The target was a regulatory protein of the ArsR family from Bacillota: MIIINNKDINKLSELFQLLAEKNRLKILFALEAEPLSVTEITKVTELSQPLVSFHLKALNEAGLIEKFRKSSFVFNKLSDKNLLFLIKSFINFSDGEFEKKENKSDSTFPFPPFCPPWK

The starting design was a minibinder of 69 residues: SKEEERQKRLILWAAARLFFIGFLLNDGKPKKARKVAKRMLKKLEKEDPQLAEIAKLIFENMMENYENQ

The site combined helical parts of the target, including Ser13, Phe16, Gln17 and Phe90, with loop residues such as Ala20, Phe93, Phe98 and Pro110. The binder's first helix lay across the largely hydrophobic surface around Phe16, Phe90 and Phe93. Its second helix reached Phe98, and its third ran along the target from Ile4 to Gln17.

All structures and changes in binding described here were computed predictions, not measurements. Each variant was compared with its parent, the best design up to that point.

## Variant 1: A16V

A16V, in the binder's first helix, was predicted to impair binding severely. Ala16 had rested against the target's Phe90, whereas with valine the model found no reliable arrangement of the complex. Alanine lets a helix approach an aromatic ring closely, and a branched side chain probably needed more room than was available. The starting design remained the parent.

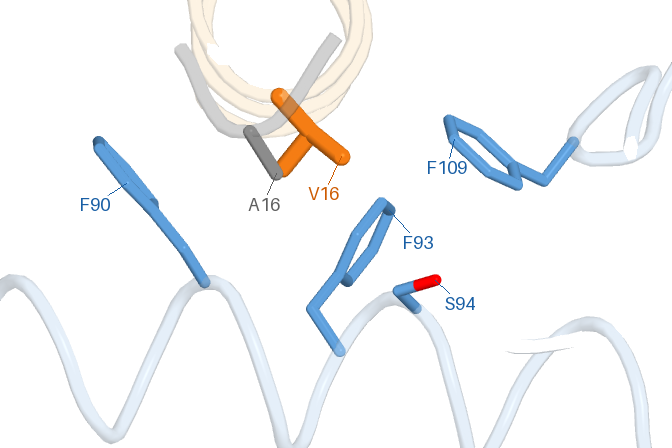
A16V near the target's Phe90, Phe93 and Phe109, with the old side chain in gray, the new one in orange and target residues in blue. The close-ups each come from a single predicted structure, whose polar contacts are dashed; the discussion ignores those that don't recur across predictions.

## Variant 2: L18R

Predicted binding was greatly reduced by L18R, also in the first helix. Leu18 had packed against the target's Phe16, and the arginine variant could not be placed on the target with confidence. A compact hydrophobic side chain presumably suited that ring better than a long, charged one, which is costly to remove from water. The replacement was dropped.

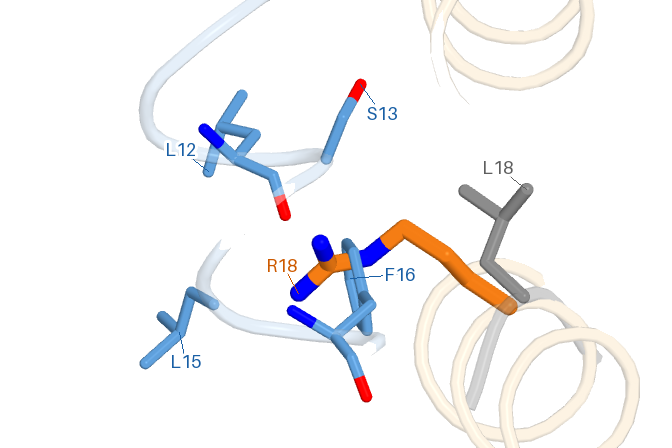
L18R, laid onto the earlier design's pose, beside the target's Leu12, Ser13, Leu15 and Phe16.

## Variant 3: A16I and K46V

Together, A16I in the first helix and K46V in the second were predicted to destabilize the complex strongly. The binder's Ala16 had touched the target's Phe90, while Lys46 had no lasting partner on the target. The variant's position was uncertain, and neither replacement was kept. Their effects could not be separated, but the result agreed with A16V in suggesting little space at position 16.

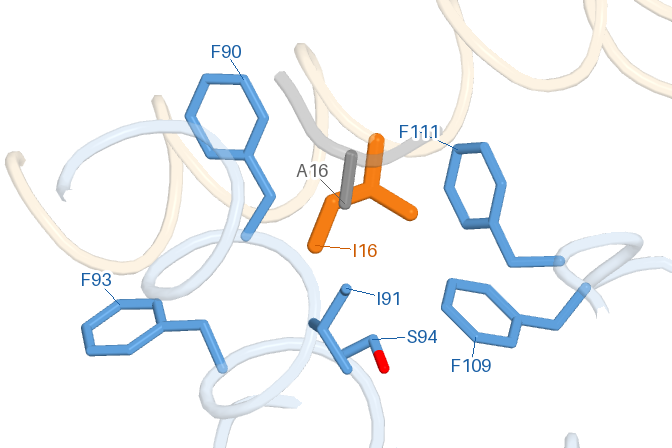
A16I with the target's Phe90, Phe93, Phe109 and Phe111.

## Variant 4: N26L

By the model, N26L in the first helix made the binder much less likely to bind. Asn26 had formed a hydrogen bond to the backbone of the target's Ala20. Leucine is similar in size but its side chain cannot make that bond, which may explain why no dependable binding geometry emerged. The parent kept its asparagine.

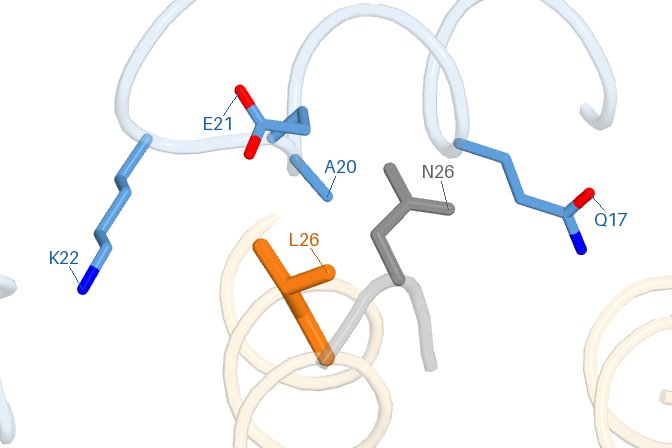
N26L beside the target's Gln17, Ala20, Glu21 and Lys22.

## Variant 5: F20L

F20L, in the first helix, was predicted to be harmless but brought no clear gain. Phe20 had lain against the target's Pro110, and leucine touched the whole stretch from Ser107 to Pro110. The binder's Phe19, Phe23 and Val36 also gained contacts, with Ala20, Phe109 and Ser107 respectively. This loop apparently accepted either hydrophobic shape, and a longer list of contacts did not mean better predicted binding. The parent was unchanged.

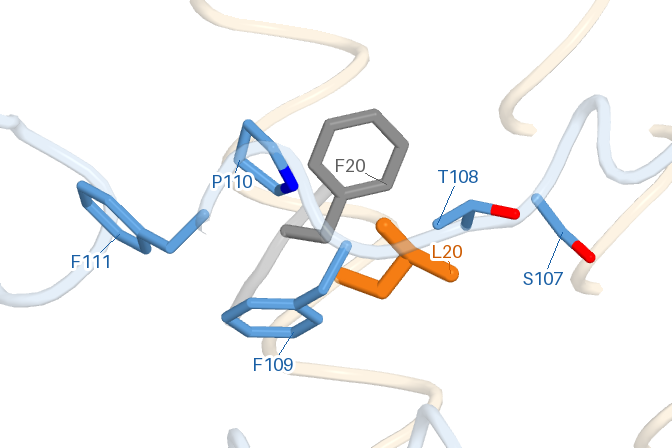
F20L against the target's loop from Ser107 to Phe111.

## Variant 6: Q50Y and I58L

The third-helix pair Q50Y and I58L was predicted to be very harmful. Gln50 had only grazed the target's Met1 and Ile2. Ile58 had packed against the target's Leu12 and Phe16, with a backbone hydrogen bond to Ser13. The variant had no trustworthy placement and was set aside. Ile58 was the more involved residue, but this pair alone could not show which replacement was responsible.

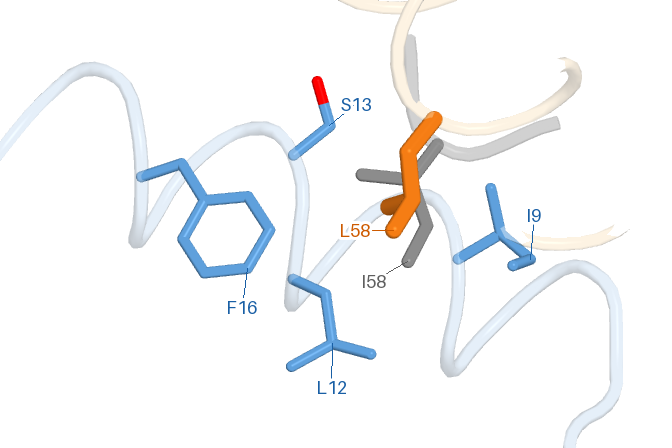
I58L among the target's Ile9, Leu12, Ser13 and Phe16.

## Variant 7: L18W and E47M

Combining L18W in the first helix with E47M in the second greatly reduced predicted binding. The binder's Leu18 had met the target's Phe16, whereas Glu47 had made no consistent contact. The model did not settle on a complex, and the pair was discarded. Tryptophan, like arginine, may have been too large for position 18, although an effect of E47M could not be excluded.

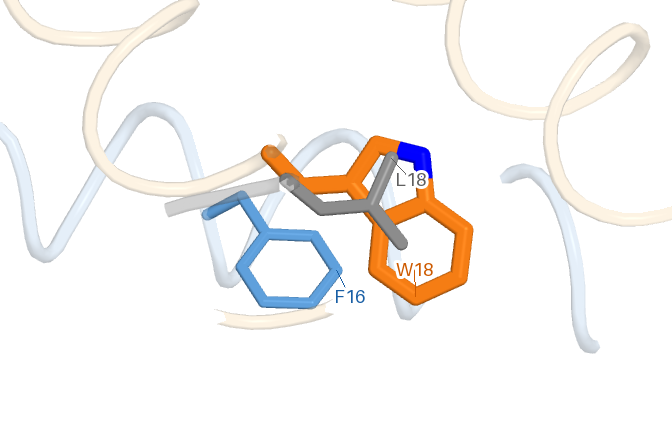
L18W next to the target's Phe16.

## Variant 8: I58T

I58T, in the third helix, was predicted to impair binding. Isoleucine's packing against the target's Leu12 and Phe16 gave way to an uncertain interface. Threonine branches at the same carbon but is smaller and carries a hydroxyl group, so it probably covered this hydrophobic patch less well. It was not adopted.

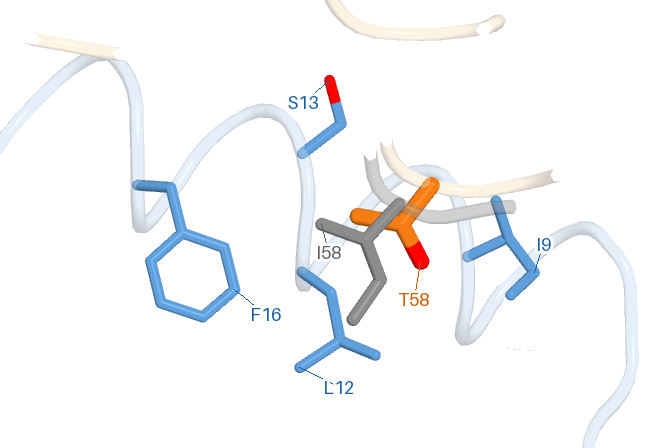
I58T facing the target's Ile9, Leu12, Ser13 and Phe16.

## Variant 9: F23L

With F23L in the first helix, the binder was far less likely to bind, according to the model. Phe23 had reached the target's Ala20, Glu21, Leu25, Phe111 and Trp118, and no convincing complex was obtained with leucine. The broad ring seemed to bridge separate parts of the target in a way that the smaller side chain could not. Phenylalanine stayed.

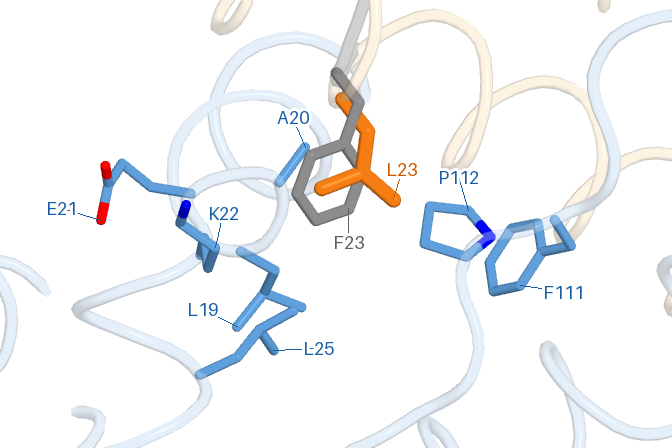
F23L with the target's Ala20, Glu21, Leu25 and Phe111.

## Variant 10: L10F

L10F, early in the first helix, was predicted to improve binding. Leu10 had lacked a regular partner, but phenylalanine packed against the target's Phe98. Elsewhere, the binder's Gln50 gained contact with Met1 and Ile58 with Ser13, while Phe19 lost contact with Leu25. The likeliest source of the gain was the new pairing of aromatic rings, which could shield hydrophobic surface on the target's loop. This variant became the parent.

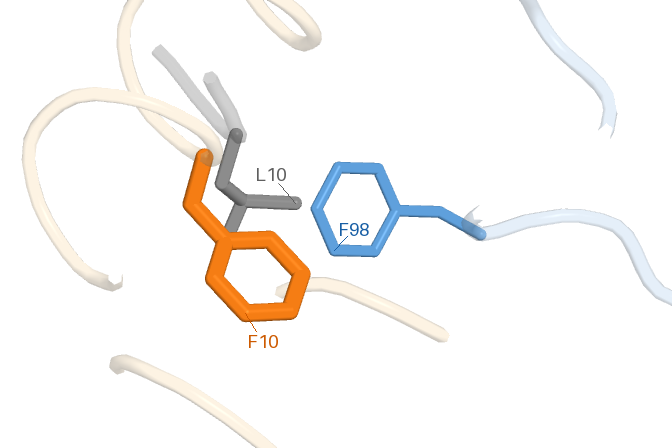
L10F and the target's Phe98.

## Variant 11: W13D and R17L

Predicted binding was essentially unchanged by W13D and R17L, both in the first helix. Trp13 had packed against the target's Phe93 and Phe98, and aspartate retained only Phe93. Arg17 had formed a salt bridge with the target's Glu99 and touched Phe109, whereas leucine met Phe98. The binder's Phe10 and Lys43 lost Phe98, and Ile54 gained the target's Ile2. Gains and losses may have offset each other around an adaptable loop. Neither replacement was carried forward.

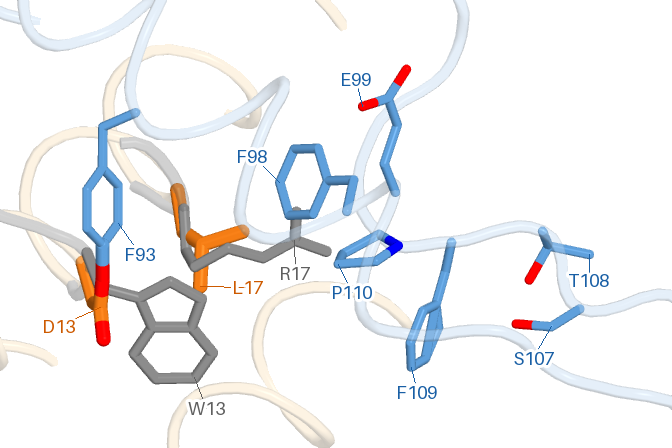
W13D and R17L with the target's Phe93, Phe98, Glu99 and Phe109.

## Variant 12: F19I and F23Y

F19I and F23Y, a turn apart in the first helix, were together predicted to destabilize the complex. Ile19 kept phenylalanine's contacts with the target's Phe16, Leu19 and Phe90, and added Ala20 and Phe111. Tyr23, however, touched Pro112 in place of Ala20, Glu21 and Leu25. The binder also lost hydrogen bonds from Asn26 to the Gln17 backbone and from the Ile58 backbone to Ser13, along with Asn61's packing on Asn10. Tyrosine's hydroxyl may have displaced the ring, though neither replacement was tested alone. The parent stood.

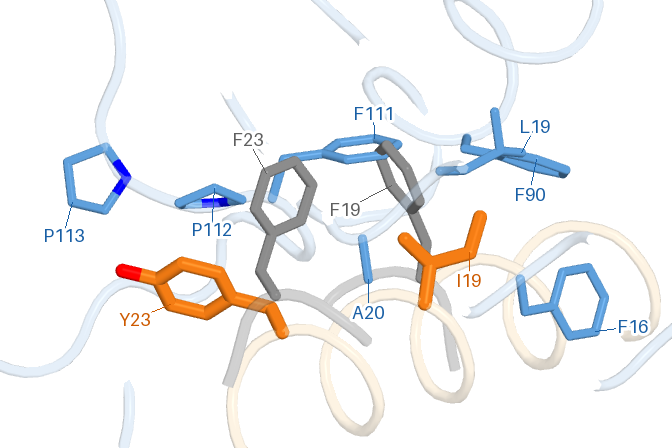
F19I and F23Y with the target's Phe16, Leu19, Ala20, Phe90, Phe111 and Pro112.

## Variant 13: I58L

On its own, I58L in the third helix was predicted to impair binding sharply, and it was rejected. In this parent, Ile58 had packed against the target's Ile9, Leu12, Ser13 and Phe16. Leucine left the binder's placement in doubt, so it could have accounted for the earlier result with Q50Y. Because leucine is an isomer of isoleucine, shape evidently mattered here. Taken with I58T, this suggested a need for both hydrophobic bulk and branching close to the backbone.

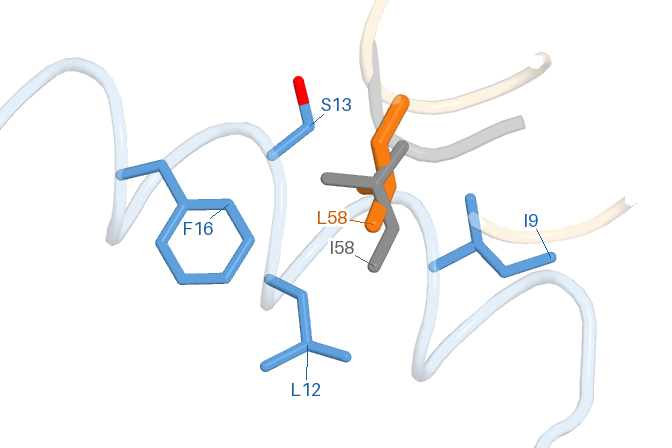
I58L set against the target's Ile9, Leu12, Ser13 and Phe16.

## Variant 14: G22A

G22A, in the first helix, was predicted to be helpful. Gly22 had only brushed the target's Ala20, whereas alanine packed against Phe16 and Gln17. The binder's Met62 lost its contact with Phe16. The added methyl group plausibly filled a small gap, and alanine also favors a helix more than glycine does. The new parent carried L10F and G22A.

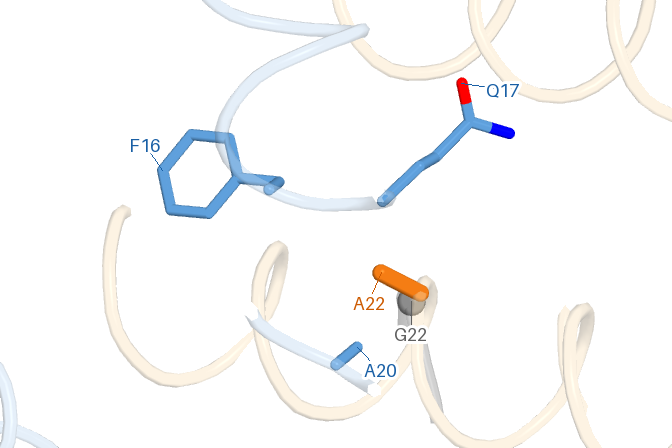
G22A beside the target's Phe16, Gln17 and Ala20.

## Variant 15: A15G and N61Q

Predicted binding was improved by A15G in the first helix together with N61Q in the third. Ala15 had packed against the target's Phe16 and Phe90, which glycine scarcely touched. Gln61 kept asparagine's packing against the target's Asn10 and Ser13 but lacked its hydrogen bond to Ser13. These losses did not explain the improvement, and neither replacement could be credited separately. Both joined the parent.

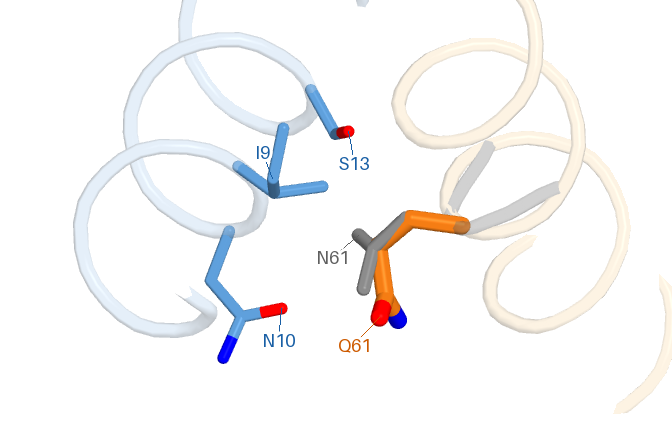
N61Q near the target's Ile9, Asn10 and Ser13.

## Variant 16: R39K

R39K, in the second helix, left predicted binding about where it was. Arg39 had formed a salt bridge with the target's Asp106, while lysine had no persistent partner despite its equal charge. The bridge probably contributed little, as is common for ion pairs exposed to water. The parent retained arginine.

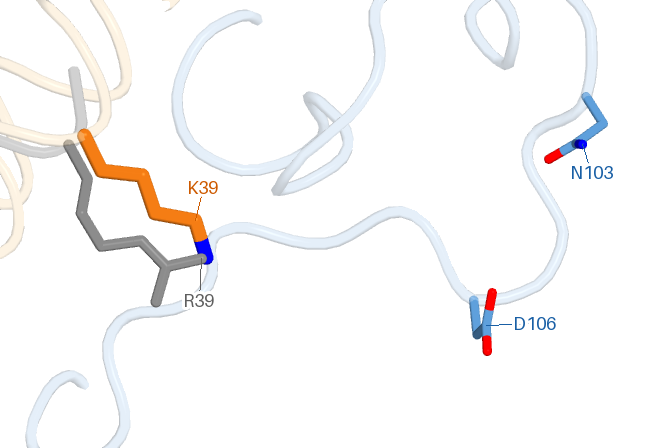
R39K with the target's Asn103 and Asp106.

## The resulting design

The best design carried L10F, A15G, G22A and N61Q. Its predicted binding was far better than that of the starting design, and its interface was modelled with confidence.

Its sequence was: SKEEERQKRFILWAGARLFFIAFLLNDGKPKKARKVAKRMLKKLEKEDPQLAEIAKLIFEQMMENYENQ

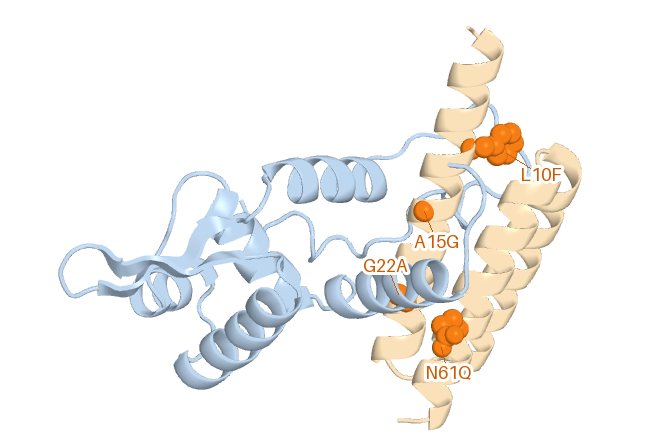
The whole final complex, with the target in pale blue, the binder in pale orange and the side chains that differ from the start as orange spheres.

## What the predictions favored

The predictions favored closely fitted hydrophobic packing around the target's Phe16 and Phe90. On the binder, this meant a small alanine at position 16, leucine at 18, alanine rather than glycine at 22, and specifically isoleucine at 58. Phe19 lay at the center of this surface, although its role was never isolated. Beside it, the model preferred phenylalanine at 23 against the target's Ala20, Glu21 and Leu25, and asparagine at 26 to hydrogen-bond with the target's backbone. An aromatic ring at 10 was favored for reaching the target's Phe98, while Gly15 and Gln61 were supported only as a pair.

Binder positions 20 and 39, and 13 and 17 when changed together, were more forgiving where they faced the target's long loop. The changes to avoid, by these predictions, were added bulk at 16, a large or charged side chain at 18, a smaller one at 23, loss of hydrogen bonding at 26, and even a seemingly conservative replacement at 58.